# A nanobody against a Mycobacterium kansasii regulator

The target is a putative transcriptional regulator from Mycobacterium kansasii.

Target sequence: MLRAPHTEEPTNWSRRYKANLEKLASGDVNKVAEVVRDLWRRDQERGLSAGEKRMLAKARQILVGELALAESTDDAKAETILDEVLAAAS

Starting nanobody, numbered sequentially along the chain: QVQLVEYGGGSVQAGGYLRLSCVASGSFYALSDIGWYRQAPGKERELVASINIFGGTNYADSVKGRFTISRDNAKNTVYLQMNSLKPEDTAVYYCAAGLGLRPSYRYWGQGTQVTVSS

The predicted pose of the binder on its target:
């Protein structure tokens, strides 16, 4: 069982976690991007549970691969672009 | 990859208002900043307002306090509320989307005309 964040009600955490899992399973790159964007921001503001950190890492890995393909570049460059986008917006 | 369609342009009297919308589709729009640009005849295209992926906004000095940009991520739509319109706001308005609005990754709509009569 994944550990819920200390300050969040278990029902809300469970629903949010399930919604993100569904987005990652969707096959839709924009849904994966939503997961990365939203979890990255939450991590900056409140921190993530261990399960959420693992989910973000997985979602990020998927998104970097898709971005590299779409931009005809390698994973390292795509990862840099993603990090710059997230950092600049914060 | 990102497709953008502008709506809401038209003609109004000075002091009036309009609301533009920009509907986005395609890949990676969740990571795209959105900007409204305008180009008047004989002038260079200029950024009017932008909104980032977390809702942070920027405005050109000429529109501050009169224009408001907002983003509805559920509808993949960005709005430009234009109040207290002046004849000098007359231009073709374009929405653009891209990763940080970087030129290499920036996509444009076809534009919508806004005309403000004195």
């Amino acid at each position: 069982m994944l550990r819920a964040p200390h300050t969040e009600e278990p029902t809300n955490w469970s629903r949010r976690y399930k919604a993100n899992l569904e987005k990652l399973a969707s096959g839709d790159v924009n849904k994966v991007a939503e997961v990365v964007r939203d979890l990255w921001r939450r991590d900056q503001e409140r921190g993530l549970s261990a399960g959420e950190k693992r989910m973000l890492a997985k979602a990020r890995q998927i998104l970097v691969g898709e971005l590299a393909l779409a931009e005809s570049t390698d994973d390292a460059k795509a990862e840099t672009i993603l990090d710059e986008v997230l950092a600049a917006a914060s | 990859q990102v497709q953008l369609v502008e709506y809401g342009g038209g003609s109004v009297q000075a002091g009036g208002y309009l609301r533009l919308s920009c509907v986005a589709s395609g890949s990676f729009y969740a990571l795209s900043d959105i900007g409204w640009y305008r180009q008047a005849p004989g002038k260079e295209r200029e950024l009017v307002a932008s909104i980032n992926i977390f809702g942070g906004t920027n405005y050109a000095d000429s529109v501050k306090g009169r224009f408001t940009i907002s983003r509805d991520n559920a509808k993949n739509t960005v709005y430009l509320q234009m109040n207290s319109l002046k004849p000098e706001d007359t231009a073709v308005y374009y929405c653009a989307a891209g990763l940080g609005l970087r030129p290499s990754y920036r996509y444009w709509g076809q534009g919508t005309q806004v005309t403000v009569s004195s």

Every structure and binding effect described here is a computed prediction, not a measurement.

## The CDR loops and the target's helices

Our first mutant, S27R, L31K and N52V, vs. the starting design, our initial reference: predicted far weaker. It has no reliable pose. Binder S27 only grazes the target, but L31 sits against target A33, L63 and L82, and N52 hydrogen-bonds to the backbone of target A89. Lysine among those nonpolar residues could be costly, as could valine's inability to make that bond.

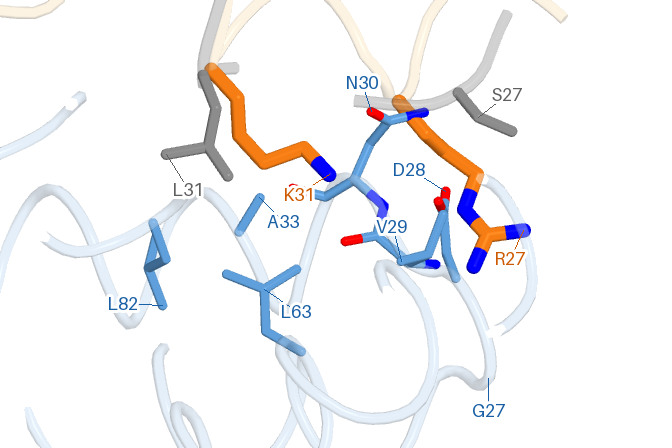
L31K and S27R overlaid on the earlier pose near target N30, A33, L63 and L82, with old side chains gray, new ones orange and target residues blue. Only one of the repeated predictions is pictured each time, with dashes for its possible hydrogen bonds; the text counts only contacts that most of the models share.

With Y29V in place, the binder is predicted to bind more tightly, and this becomes the reference. Both tyrosine and valine reach target N30 through their backbone, while another backbone bond to N30 passes from binder G26 to A30. Perhaps the smaller, branched side chain helps CDR1 settle.

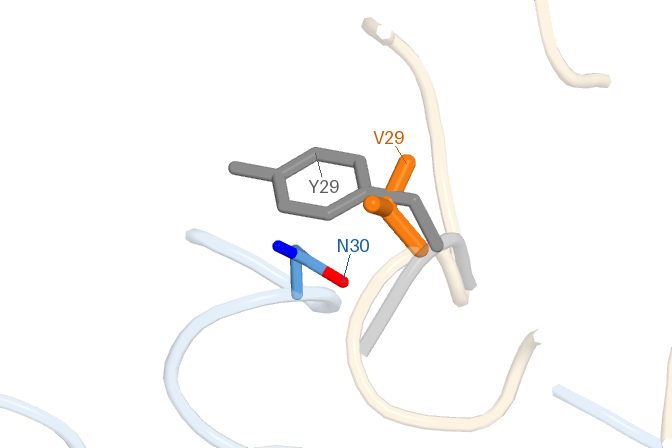
Y29V beside target N30.

In terms of predicted binding, R106E is a large step backward, so we keep the reference. This CDR3 arginine has no steady target contact, yet the glutamate mutant has no dependable pose. Charge reversal may matter, but the contacts don't explain the loss.

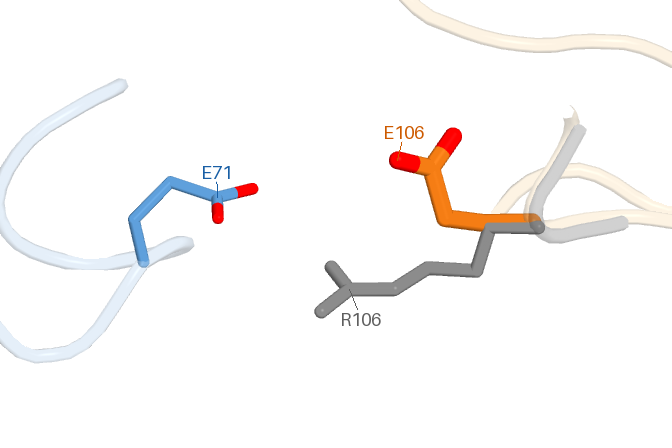
R106E overlaid on the earlier pose near target E71.

A30G, L99Y and L101R vs. the reference: predicted much weaker. Binder A30 lies against target A33 and E34 and bonds to N30, whereas glycine merely brushes R37. The backbone bond from binder V29 also goes, though G26 regains its own. In CDR3, Y99 firms up contact with target I81 and V85, and R101 reaches A88. These gains may not offset a loosened CDR1.

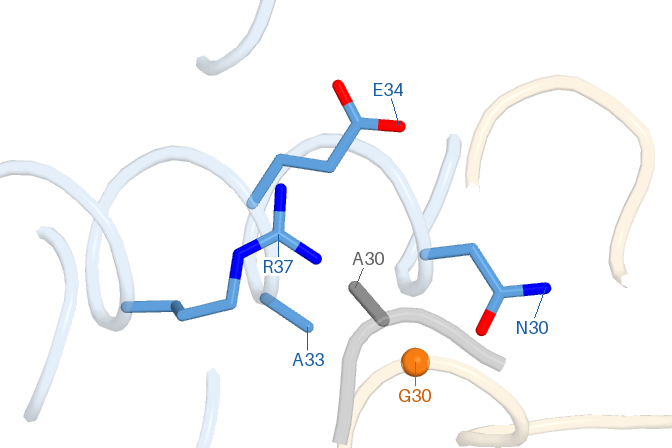
A30G with target N30, A33, E34 and R37.

Given V29I, F54I and R106K, the binder is expected to bind far more loosely, and no convincing pose emerges. In the reference, CDR2 residue F54 rests against target R37, W40, R41 and A89. Isoleucine lacks a flat face to offer those side chains, though either other replacement could share the blame.

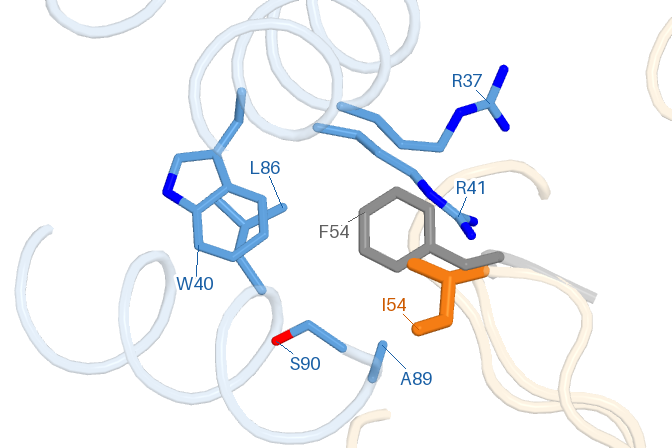
F54I overlaid on the earlier pose near target R37, W40, R41 and A89.

For predicted binding, F28M, F54W and R106D together are a major setback. Binder F28 touches target V29, L63, E66, L67 and A70, and methionine keeps all but A70. W54 retains the phenylalanine's partners and adds target L86, while position 106 still has no steady contact. Such modest shifts don't account for so large a drop.

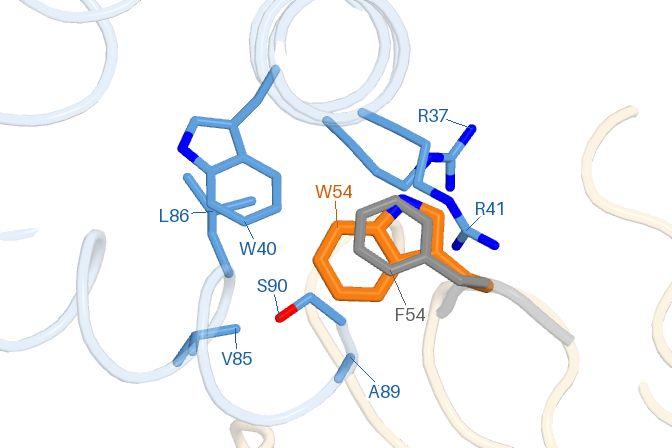
F54W among target R37, W40, R41, L86 and A89.

G56S, G98I and L101G vs. the reference: computed to be far weaker. None of these binder positions holds the target before or after, apart from G101 grazing A88. Glycine permits backbone shapes that other residues resist, so moving glycines around might reshape the loops.

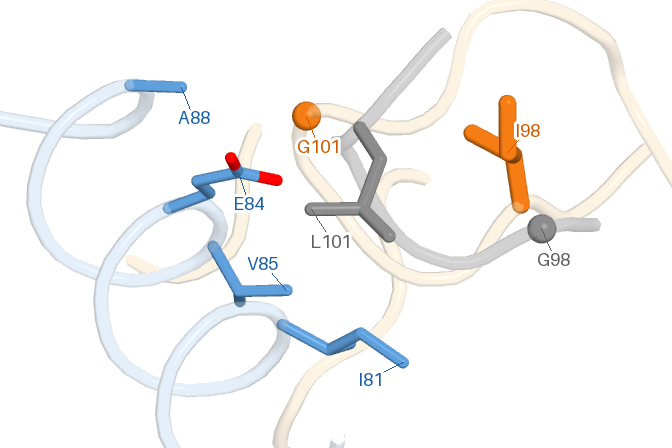
L101G and G98I near target I81, E84, V85 and A88.

## CDR1 around target N30, A33 and L67

With L31F alone, the binder is predicted to bind much more loosely, and its pose becomes uncertain. In the current reference, binder L31 nestles against target A33, L82 and V85. Phenylalanine is also hydrophobic, so its larger, rigid ring is the likely problem.

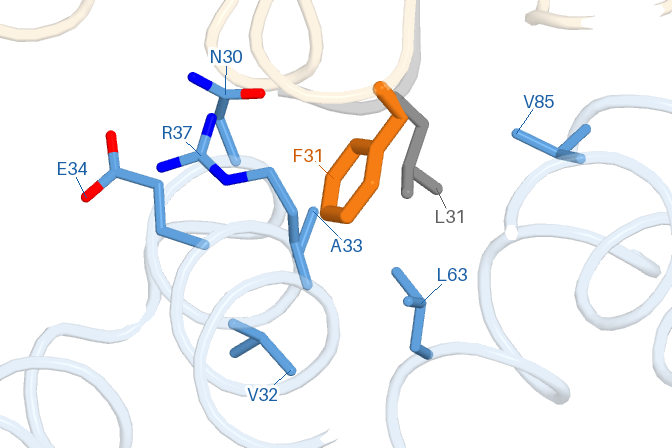
L31F overlaid on the earlier pose near target A33, L63 and V85.

In terms of modelled binding, F28S, V29Q and L101I fall far behind the reference, with no trustworthy pose. Serine cannot span the largely nonpolar patch that binder F28 covers, and glutamine puts a polar group at position 29. Either could hurt, while L101 has no steady contact to lose.

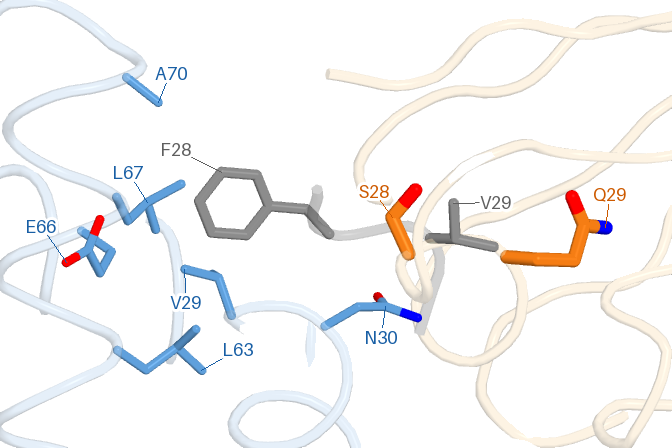
F28S and V29Q overlaid on the earlier pose near target N30, L63, L67 and A70.

V29T vs. the reference: predicted weaker. Threonine resembles valine in shape and keeps the backbone bond to target N30. It even adds a side-chain bond to N30, and binder G26 bonds there again. Why the loss? Possibly the new bonds don't repay the cost of drawing polar groups out of water.

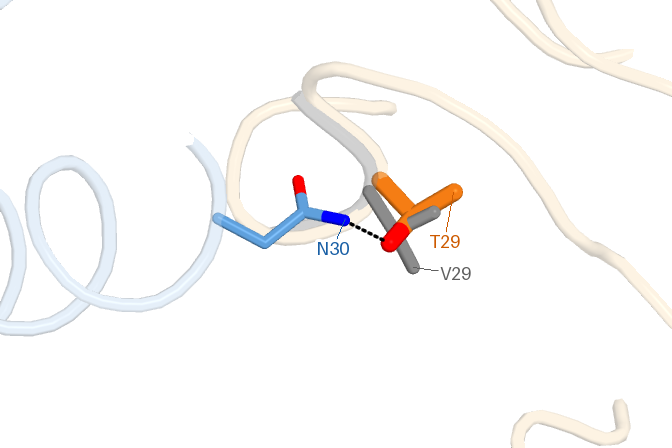
V29T beside target N30.

Carrying F28M, L31I and L101P, the binder is expected to hold the target far more loosely. Both hydrophobic CDR1 contacts change at once, F28 by target L67 and L31 by target L82, while proline constrains CDR3. Without a credible pose, we cannot separate their effects.

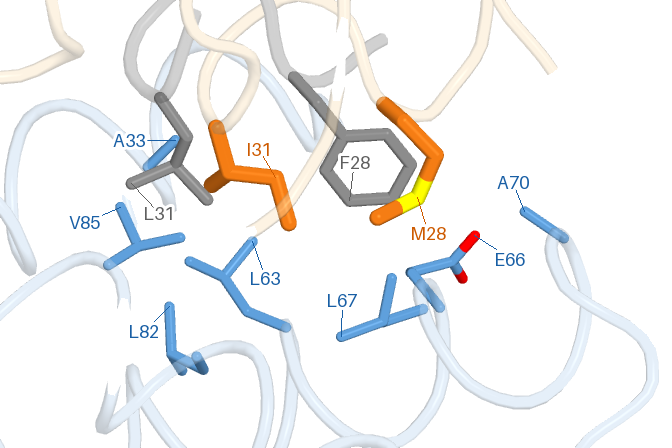
F28M and L31I near target A33, L63, L67 and L82.

For predicted binding, V29S, A30Q and F54M are a long step backward, again without a reliable pose. Glutamine may crowd the spot where binder A30 meets target A33 and E34, and methionine removes the ring beside target W40. Serine also makes position 29 polar.

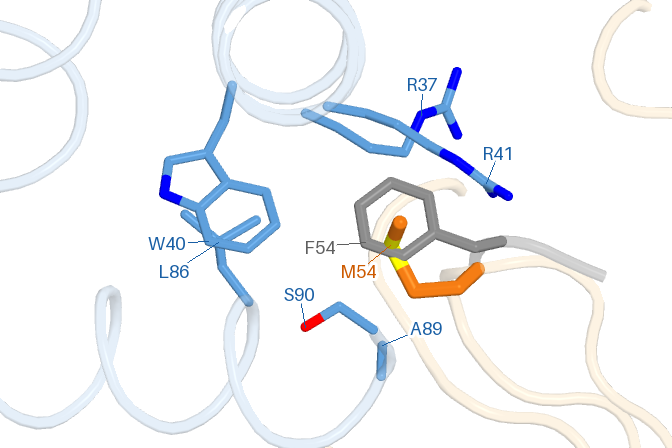
F54M overlaid on the earlier pose near target R37, W40, R41 and A89.

F28M alone vs. the reference: predicted weaker. Methionine still reaches target V29, L63, E66 and L67, but loses A70 and the backbone bond to N30. A flexible chain may seat less well than a ring. This loss is smaller than in either triple mutant containing F28M, suggesting that the accompanying replacements add to the damage.

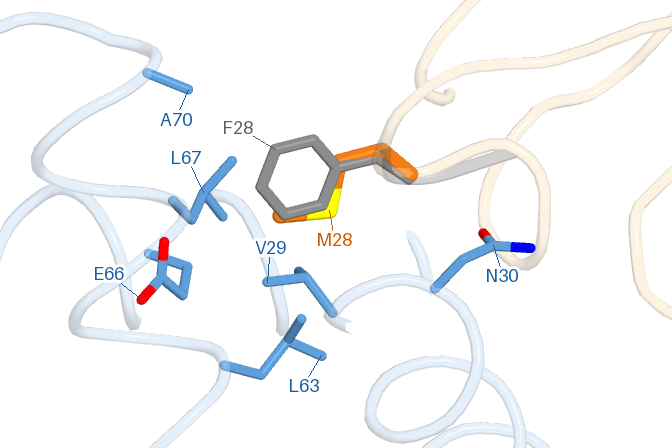
F28M with target V29, N30, L63, E66, L67 and A70.

With V29E, the binder is modelled to bind far more loosely. Glutamate keeps the backbone bond to target N30, adds a side-chain bond and leans against that residue. As with threonine, extra contact brings no benefit, and a charge is probably costlier still to place here.

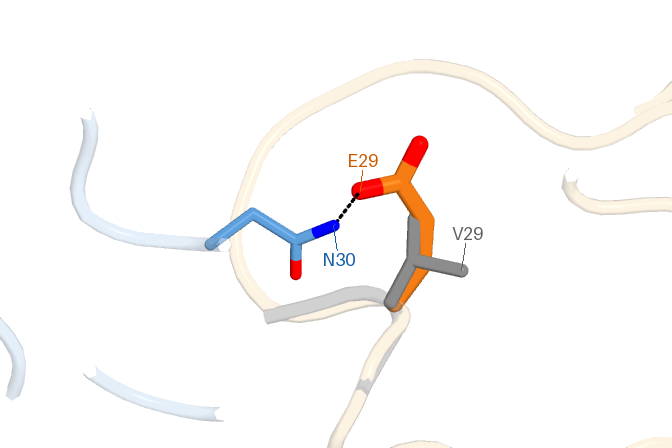
V29E beside target N30.

In terms of predicted binding, S27P is neither a gain nor a loss, and we keep serine. Where serine skims target V29 and N30, proline rests on V29, and binder A30 gains a backbone bond to target R37. This position appears to tolerate a rigid residue without profiting from it.

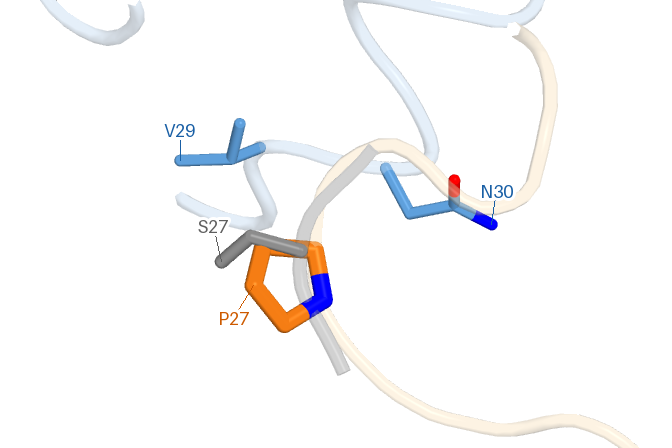
S27P beside target V29 and N30.

## The hydrophobic contacts across the loops

L31I, F54W and L101R vs. the reference: predicted stronger, making this the new reference. I31 keeps target A33 and L82 but lets go of V85. W54 keeps R37, W40 and R41, trades A89 for L86, A88 and S90, and hydrogen-bonds to the backbone of L86, which phenylalanine's ring cannot do. Position 101 still has no steady contact.

The neighbors adjust too. Binder S27 now rests on target V29 and takes over from F28 in bonding to N30. Binder I53 shifts from target R37 to V85, and N52 no longer lies against A89. Tryptophan is a tempting explanation, but no mutant isolates it, and each of these replacements has also appeared in a much poorer combination.

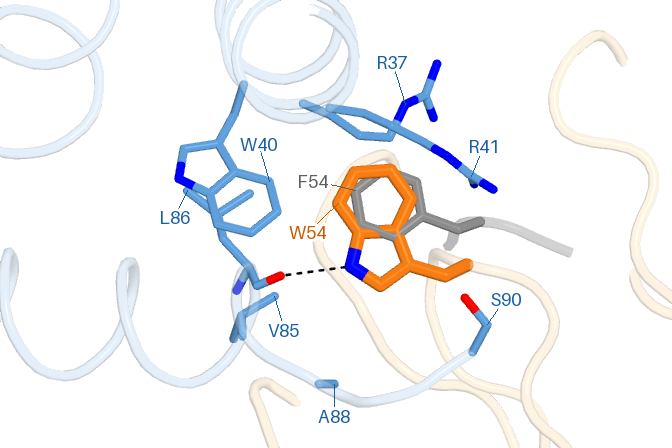
F54W among target R37, W40, R41, L86, A88 and S90.

Given F28W, V29S and L99D, the binder is predicted to bind much more loosely, with no settled pose. Binder L99 now lies against target L67 and I81, an unwelcoming place for aspartate. Tryptophan may also overfill the site of F28, and serine replaces the favored valine.

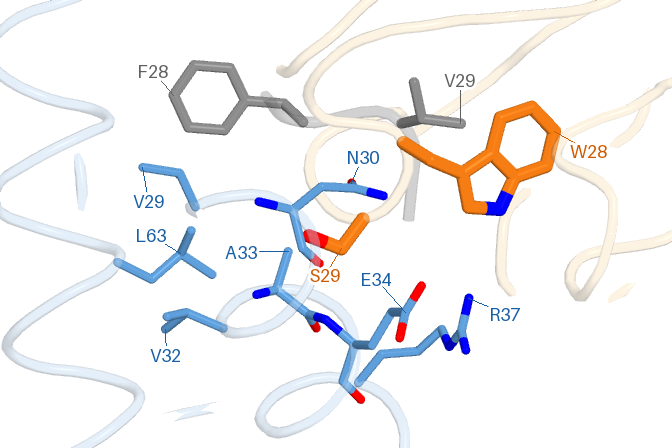
F28W and V29S overlaid on the earlier pose near target V29, N30, A33 and L63.

For predicted binding, F28H is about level with the reference, so phenylalanine stays. Histidine keeps only target L67 from the old patch, but binder I31 gains L67, I53 gains L86 and L99 gains E71. Those adjustments may compensate, or a flat ring of about this size may suffice.

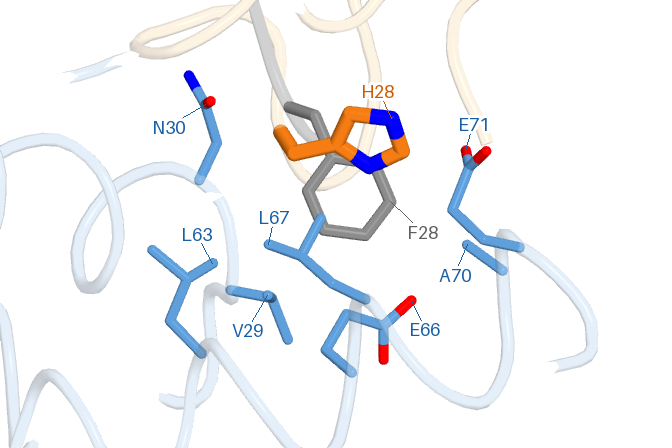
F28H near target L63, E66, L67, A70 and E71.

## What this target wants

The best design overall carries Y29V, L31I, F54W and L101R. It is predicted to bind far better than the start, with a confidently modelled interface.

Final sequence: QVQLVEYGGGSVQAGGYLRLSCVASGSFVAISDIGWYRQAPGKERELVASINIWGGTNYADSVKGRFTISRDNAKNTVYLQMNSLKPEDTAVYYCAAGLGRRPSYRYWGQGTQVTVSS

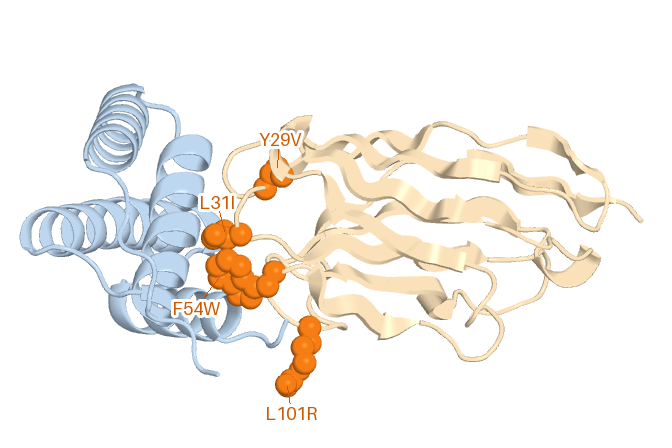
The final complex, with the target pale blue, the binder pale orange and side chains that differ from the start as orange spheres.

In CDR1, the predictions favor backbone hydrogen bonds to target N30, here from binder positions 27, 29 and 30. Position 29 does best with valine, while threonine and glutamate fare worse despite extra bonds. Position 28 suits a modest aromatic ring near target L67, phenylalanine or histidine, rather than methionine. Alanine at 30 fits against target A33 and E34, and position 31 suits leucine or isoleucine against A33 and L82, but not phenylalanine.

In CDR2, the favored design has a large aromatic at 54, against target R37, W40 and R41. Beside it, binder I53 rests on target V85 and N52 bonds to the backbone of A89.

In CDR3, the predictions favor keeping L99 against target L67 and I81, and keeping R106. That arginine forms a salt bridge with target E71 in the final model, which may be why acidic residues fare badly there. Avoid that charge reversal, and be wary of charges on the hydrophobic patches or of swapping glycines in and out of the loops, though those last changes come only from combined mutants.